Client: A tryptophan sits on a strand at the binding site of my target, a SnoaL-like domain-containing protein from Actinomycetes.

The target sequence is: MHKPLTHHNVAAGIDRYLQLCEDRDFKSAARYWGPGDLRMTFPGGRVFDSFEALAQETGNRYRWVRKYRDRFLVGSDTDTGLLSVTSMGRLYGEDPHGEGFTDIRYVDVFTIRDGFIVEQFVWNDLAELGVVS

My starting minibinder, 64 residues long, is: MSAEEEAKVAQLKLLFNQLQSLRRLYGIVDKNKALSEEDKKEVKSFIEEMIKSVEEQIKAVESQ

Predicted complex (target, then binder):
Amino acid sequence: MHKPLTHHNVAAGIDRYLQLCEDRDFKSAARYWGPGDLRMTFPGGRVFDSFEALAQETGNRYRWVRKYRDRFLVGSDTDTGLLSVTSMGRLYGEDPHGEGFTDIRYVDVFTIRDGFIVEQFVWNDLAELGVVS
Amino acid sequence: MSAEEEAKVAQLKLLFNQLQSLRRLYGIVDKNKALSEEDKKEVKSFIEEMIKSVEEQIKAVESQ
């Protein structure tokens, strides 16, 4: 099912990866990452190095979230062999109290090396909502 | 400091951190040799709109 990400398939691969994250199927999502710890940088500079840490943090911010993945921009750097994917769009879902949100802008920037994700930068407007404890 | 003042300070800290992260993201995109200049322009424009929104939120909180 999963195969190495190449210039020709990387947008579809990242789209599938993001869907797995939205479905909270982190076991499947993890297969898209290269060896070693995850490196996901969130708004404010917070870095997550595991899906367990990510799941705990995101569970404090929303009951569920989905994306309208409006646009994918794909590039390649022939000098390094790296691929870049930028996903932009809008989030919708429910916060921890069941209140709906929509039209929350997001950007995800991925770096792919040797067919696998090695880094992801995340930004979205949900960062200012804070953590409910 | 009152609970209201503490909440305001915390909110401003989050908003300033978010502004800093957007500026960092802008720089990452600007330096991305993999993207065409046209694609860079599109992503940068999207990020600039988000920066403007955060700046407006900071102003709103400061005026509370």

How do they meet?

Consultant: Every structure and binding outcome here is computed, not measured. The binder's first helix lays Gln18, Leu22 and Leu25 against target Trp123. A loop reaches target Ser76 and Ser84, and the second helix sets Phe46 against target Met88, Arg105 and Val107.

Client: The changes are all in the binder. What does the first round, Ser21Asp, do?

Consultant: It is predicted to bind more tightly, and is kept. This first-helix position still touches target Pro43 and gains a hydrogen bond to the Gly44 backbone, probably because a short carboxylate makes a well-placed acceptor.

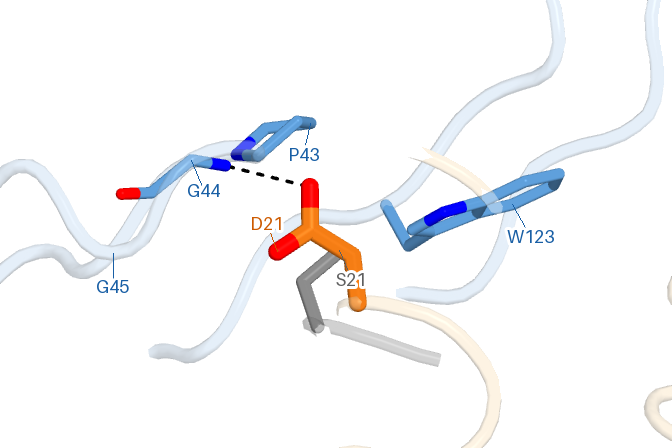
Ser21Asp, with the old side chain gray, the new orange, and target Pro43, Gly44 and Trp123 blue. These views use one predicted model apiece and draw its polar contacts as dashes; the text goes by what most predictions agree on, which may be fewer bonds.

Client: Building on that, what about Asn32Gln/Glu49Met?

Consultant: Predicted binding is far weaker, so both are dropped. Loop residue Asn32 hydrogen-bonds to target Ser84, while second-helix Glu49 only grazes target Arg105. The variant cannot be placed reliably, leaving the cause open.

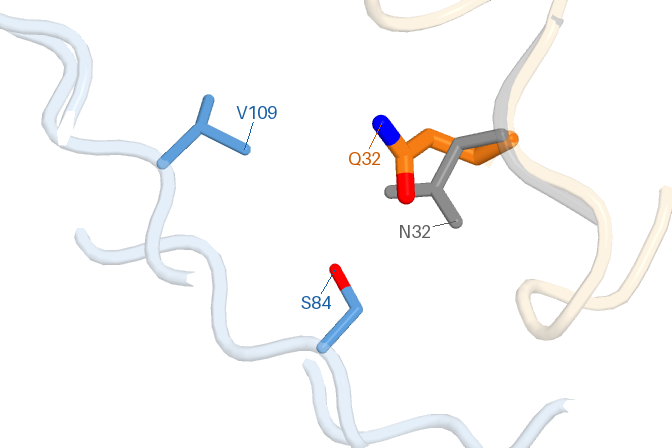
Asn32Gln overlaid on the earlier pose, near target Ser84 and Val109.

Client: And Ala34Asn, in the loop?

Consultant: It is predicted to bind much more weakly and is discarded. Ala34 lies against target Gly75, Ser76 and Asp77, with a backbone hydrogen bond to Ser76. A polar amide may suit this spot poorly, though the variant's placement is uncertain.

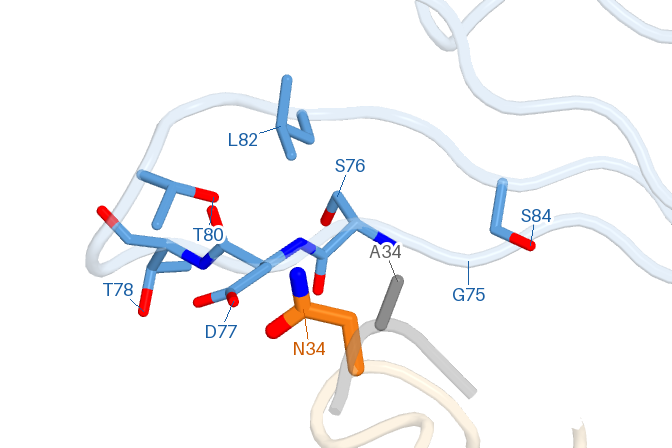
Ala34Asn overlaid on the earlier pose, near target Gly75, Ser76 and Asp77.

Client: How does Leu25Ser/Ile28Leu fare?

Consultant: Far weaker binding is predicted, with no dependable pose, so neither stays. Leu25 covers target Val107 and Trp123, and Ile28 meets target Phe121. Serine plausibly gives up hydrophobic packing, but the reshaped neighbour could matter too.

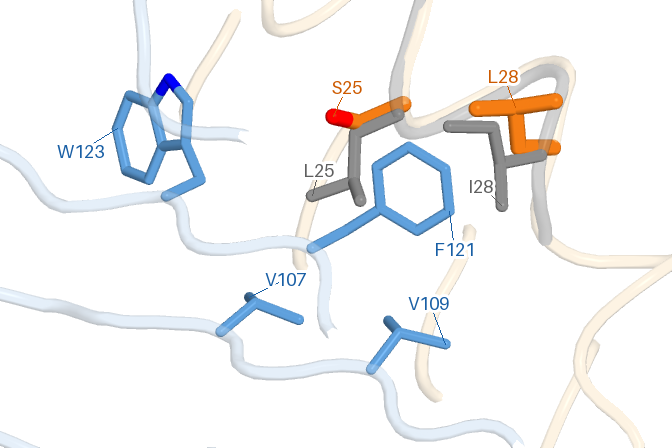
Leu25Ser/Ile28Leu overlaid on the earlier pose, near target Val107, Phe121 and Trp123.

Client: What about Asp21Glu?

Consultant: It is predicted to bind more weakly, so aspartate stays. Glutamate touches target Gly44 and Trp123 but loses the Pro43 contact and backbone hydrogen bond. With charge unchanged, reach seems to be what matters.

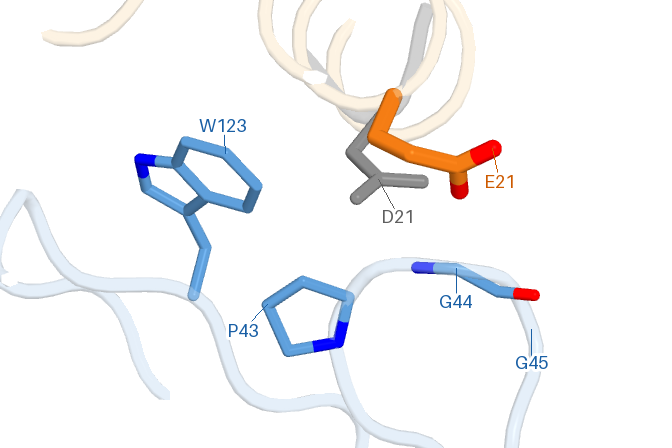
Asp21Glu beside target Pro43, Gly44 and Trp123.

Client: And Leu15Met/Leu25Glu, in the first helix?

Consultant: The pair is rejected, being predicted to bind far more weakly. Leu15 only brushes target Glu128, whereas Leu25 rests on target Val107 and Trp123. Burying a charge there is probably costly, but no trustworthy pose confirms it.

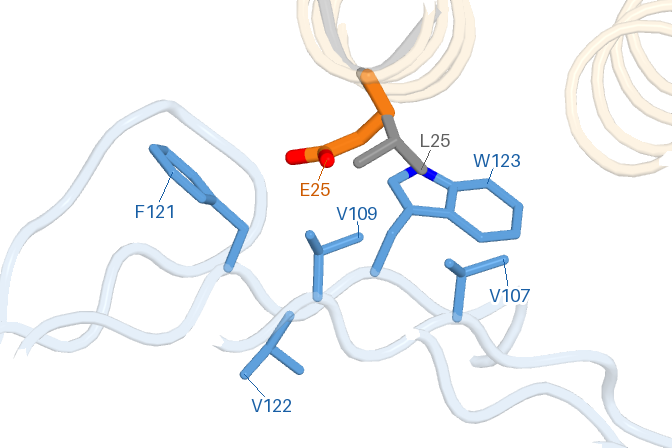
Leu25Glu overlaid on the earlier pose, near target Val107 and Trp123.

Client: What comes of Leu15Phe/Met50Ala?

Consultant: This is predicted to bind more tightly and becomes the best design so far. Phe15 skims target Ala127 as well as Glu128. In the second helix, Ala50 keeps methionine's contact with target Trp123 but loses Arg105. These contacts don't explain the gain.

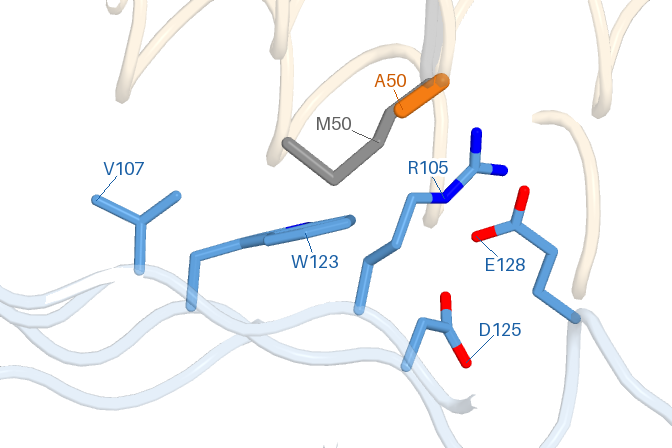
Met50Ala beside target Arg105 and Trp123.

Client: How about Ala34Asn/Phe46Asn?

Consultant: Modelled binding is much weaker, with no reliable placement, and both are dropped. Ala34 adjoins target Ser76 and Asp77, and Phe46 covers target Met88, Arg105 and Val107. Ala34Asn already hurts alone, so the cost of removing the ring is unclear.

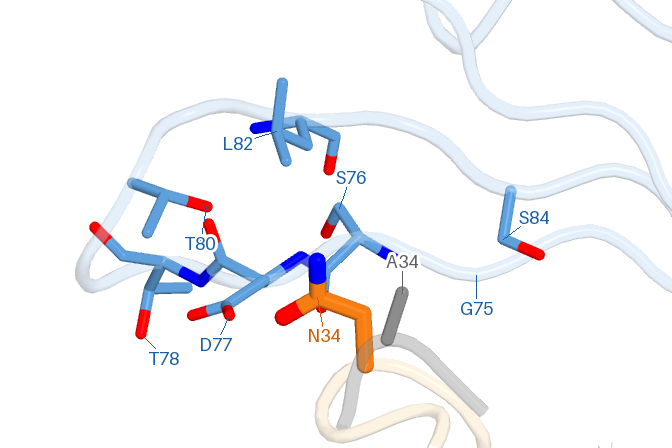
Ala34Asn overlaid on the earlier pose, near target Ser76 and Asp77.

Client: And Gln11Arg/Ala34Ile?

Consultant: Tighter binding is predicted, and both carry forward. Position 11 makes no lasting contact either way. Ile34 gives up the backbone hydrogen bond but spreads from target Ser76 and Asp77 onto Gly75, Leu82, Leu83 and Ser84. Binder Leu35 also gains target Leu73, Val74 and Ser84. The larger hydrophobic side chain may seat the loop better, though this round doesn't isolate it.

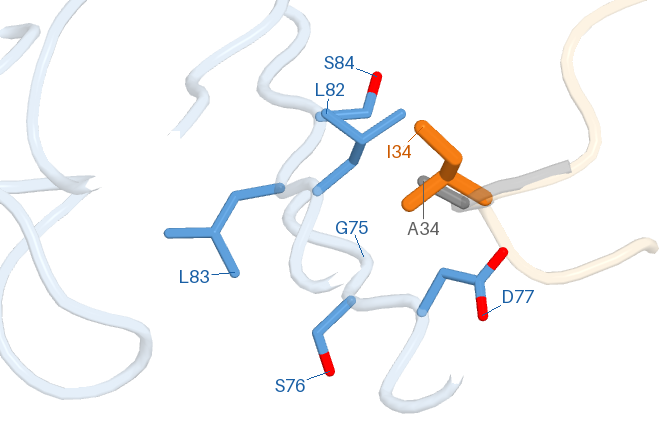
Ala34Ile among target Ser76, Leu82, Leu83 and Ser84.

Client: What does Leu25Ser/Glu42Ile do?

Consultant: It is predicted to bind far more weakly and is set aside. Ser25 keeps target Trp123 but loses Val107. Second-helix Ile42 still touches target Arg71, Leu73 and Met88, without glutamate's salt bridge to Arg71. Either change could contribute, although every replacement of Leu25 so far accompanies a large setback.

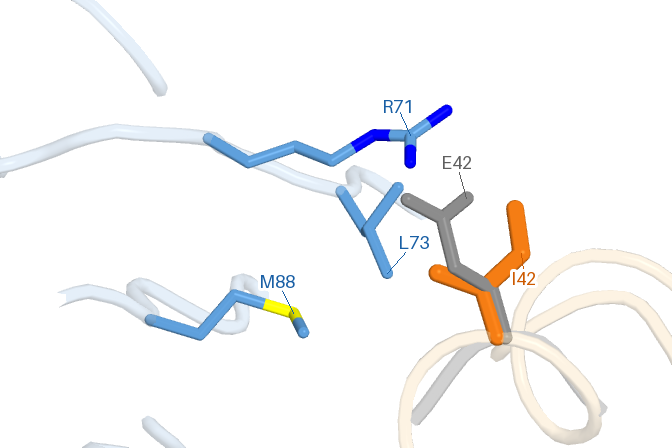
Glu42Ile beside target Arg71, Leu73 and Met88.

Client: And Asp21Gln/Phe46Ser?

Consultant: Predicted binding weakens sharply, so neither is kept. The pair removes the carboxylate that bonds to target Gly44 and the ring covering target Met88, Arg105 and Val107. Both losses may matter, but no credible pose emerges.

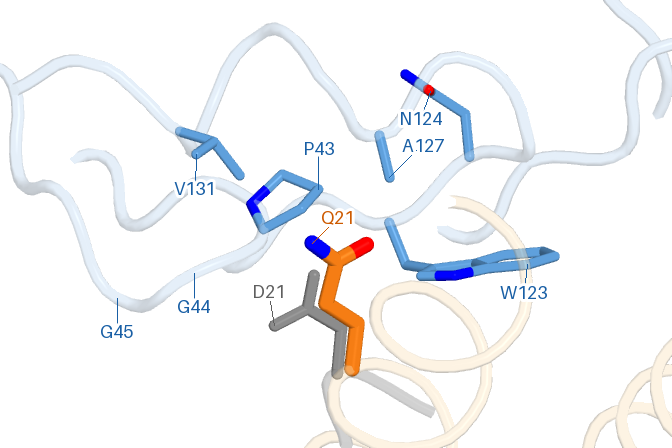
Asp21Gln near target Pro43, Gly44 and Trp123.

Client: What about Gln18Met alone?

Consultant: It is predicted to bind more weakly, so glutamine remains. Both touch target Ala127, but methionine merely leans on Asp125, where glutamine makes a hydrogen bond. That carboxylate apparently prefers a donor.

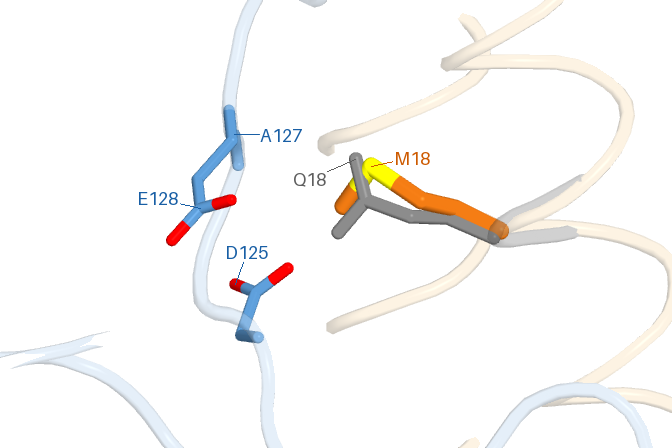
Gln18Met beside target Asp125 and Ala127.

Client: How does Leu35Ile/Asp39Met do?

Consultant: Much weaker binding is expected, and both are dropped. Leu35 meets target Leu73, Val74 and Ser84, and second-helix Asp39 also touches Leu73. Different shapes might disturb that shared patch, but the variant's position is unresolved.

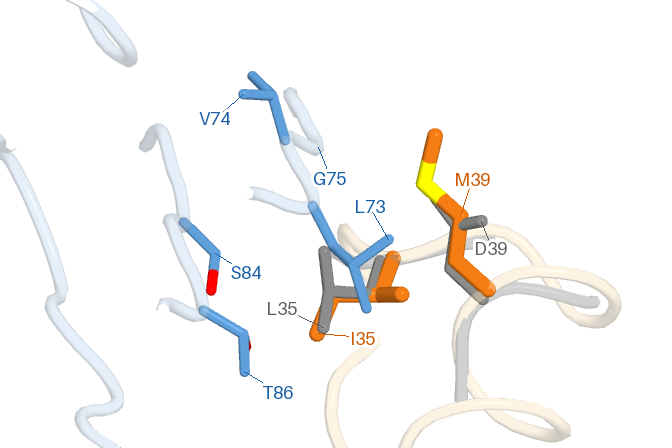
Leu35Ile/Asp39Met near target Leu73, Val74 and Ser84.

Client: And Ile28Phe/Phe46Tyr?

Consultant: Predicted binding is about the same, so the best design so far stands. Phe28 extends from target Phe121 to Val109 and Glu119. Tyr46 retains the ring's contacts and hydrogen-bonds to the backbone of target Gly89. Binder Arg24 and Leu25 gain packing too, so extra contacts need not bring an advantage.

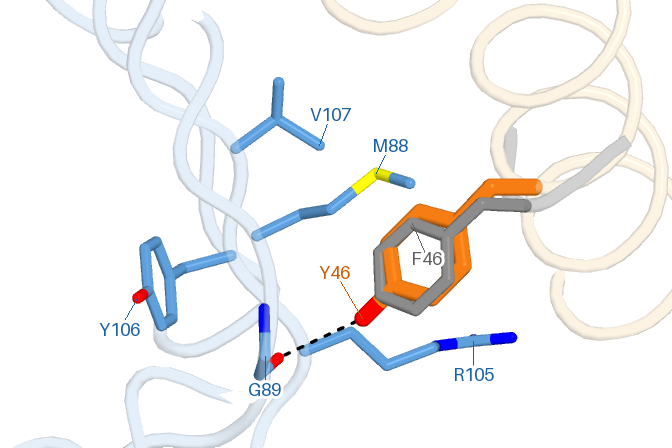
Phe46Tyr beside target Met88, Gly89, Arg105 and Val107.

Client: What about Arg24Glu, in the first helix?

Consultant: The charge reversal leaves predicted binding essentially unchanged and isn't adopted. Arginine only grazes target Gly44 and Gly45, and glutamate makes no persistent contact, so there seems little to lose.

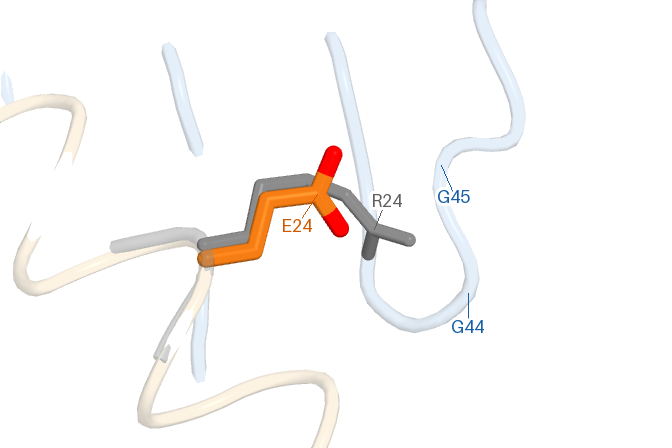
Arg24Glu near target Gly44 and Gly45.

Client: And Leu14Thr, in the same helix?

Consultant: It is predicted to bind about as tightly, and leucine stays. Threonine loses only a faint touch on target Ala127, suggesting a peripheral position.

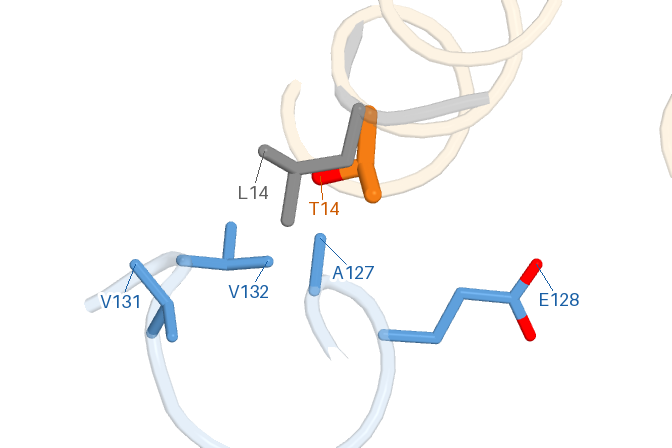
Leu14Thr near target Ala127 and Glu128.

Client: What happens with Asp39Val/Gln57Gly?

Consultant: It is predicted to bind far more weakly and is discarded. Val39 still touches target Leu73, but binder Leu35 no longer does. Gly57 loses glutamine's hydrogen bond to target Glu128 and may loosen the second helix. These effects can't be separated.

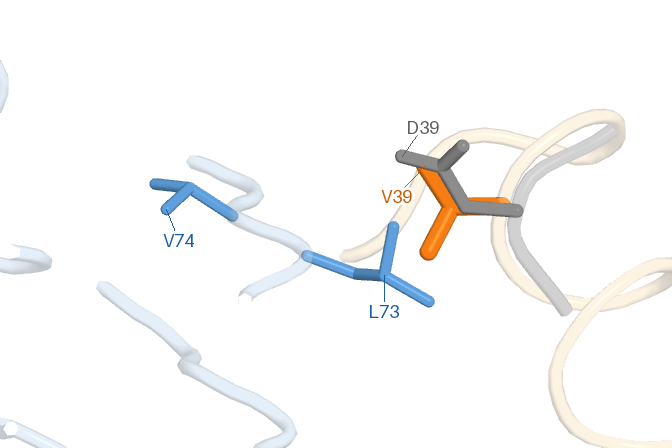
Asp39Val beside target Leu73 and Val74.

Client: And Glu42Lys/Ala50Arg?

Consultant: The pair is predicted to bind more tightly, and is kept. Ala50 touches target Arg105 at this stage, whereas Arg50 forms salt bridges with target Asp125 and Glu128. Lys42 loses the bridge to target Arg71 and the packing on Leu73 and Met88. Binder Arg24, Leu25 and Phe46 gain contacts, while Val43 leaves target Thr86. The new charge pairing plausibly outweighs the losses, though neither change appears alone.

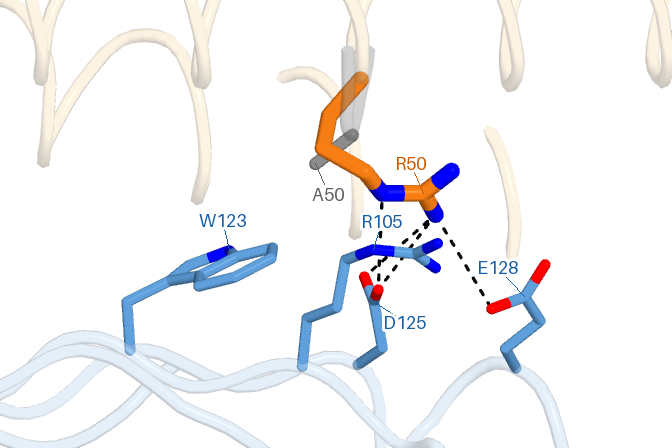
Ala50Arg beside target Arg105, Asp125 and Glu128.

Client: What about Ile34Ala/Arg50Met?

Consultant: Restoring these starting residues makes predicted binding far weaker, so neither returns. Ala34 regains its backbone bond to target Ser76 but loses Leu82, Leu83 and Ser84. Met50 trades the salt bridges for packing against target Arg105, Val107 and Trp123, and binder Gln18 loses its hydrogen bond. The recovered contacts apparently don't compensate.

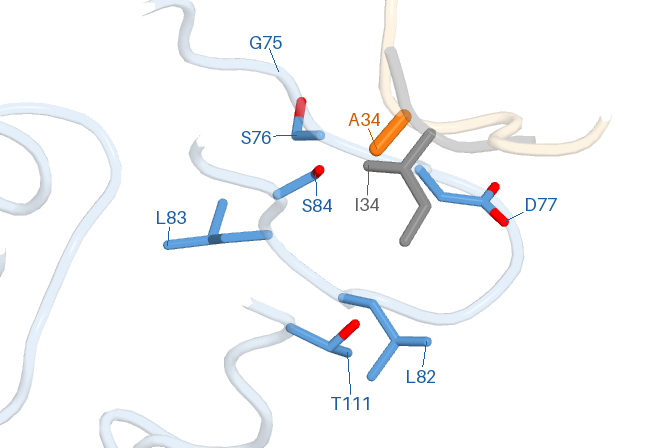
Ile34Ala among target Ser76, Leu82, Leu83 and Ser84.

Client: Which design is best overall?

Consultant: The one carrying Gln11Arg/Leu15Phe/Ser21Asp/Ala34Ile/Glu42Lys/Met50Arg. It is predicted to bind far more tightly than the start, with a confidently modelled interface.

Its sequence is: MSAEEEAKVARLKLFFNQLQDLRRLYGIVDKNKILSEEDKKKVKSFIEERIKSVEEQIKAVESQ

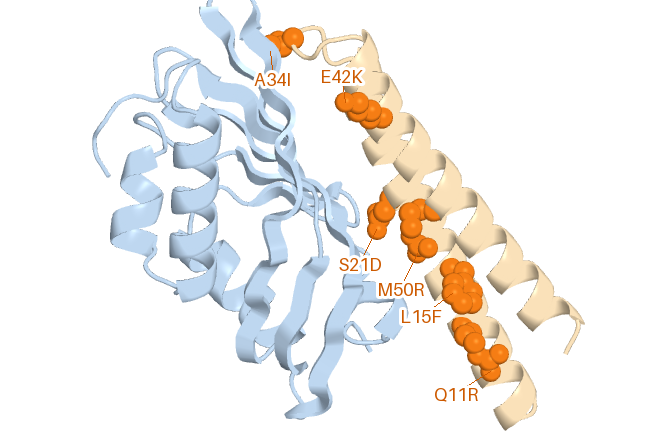
The whole final complex, target pale blue and binder pale orange, with side chains that differ from the start as orange spheres.

Client: So what does this target want from a binder?

Consultant: The predictions favor a hydrophobic centre, with binder Leu22, Leu25, Ile28 and an aromatic residue at 46 covering target Trp123, Val107, Phe121 and Met88. In the binder's loop, they favor nonpolar Ile34 and Leu35 against the target's strands, with Asn32 bonding to target Ser84.

Around that centre, they favor well-matched polar partners: a short carboxylate at binder position 21 for the backbone of target Gly44, a donor at 18 for target Asp125, and arginine at 50 for target Asp125 and Glu128. Binder positions 14 and 24 tolerate the changes tried.

They argue against lengthening binder Asp21, removing the donor at 18, or putting asparagine at 34. Polar replacements for Leu25 and small polar ones for Phe46 also look unfavorable, though that evidence comes only from paired changes.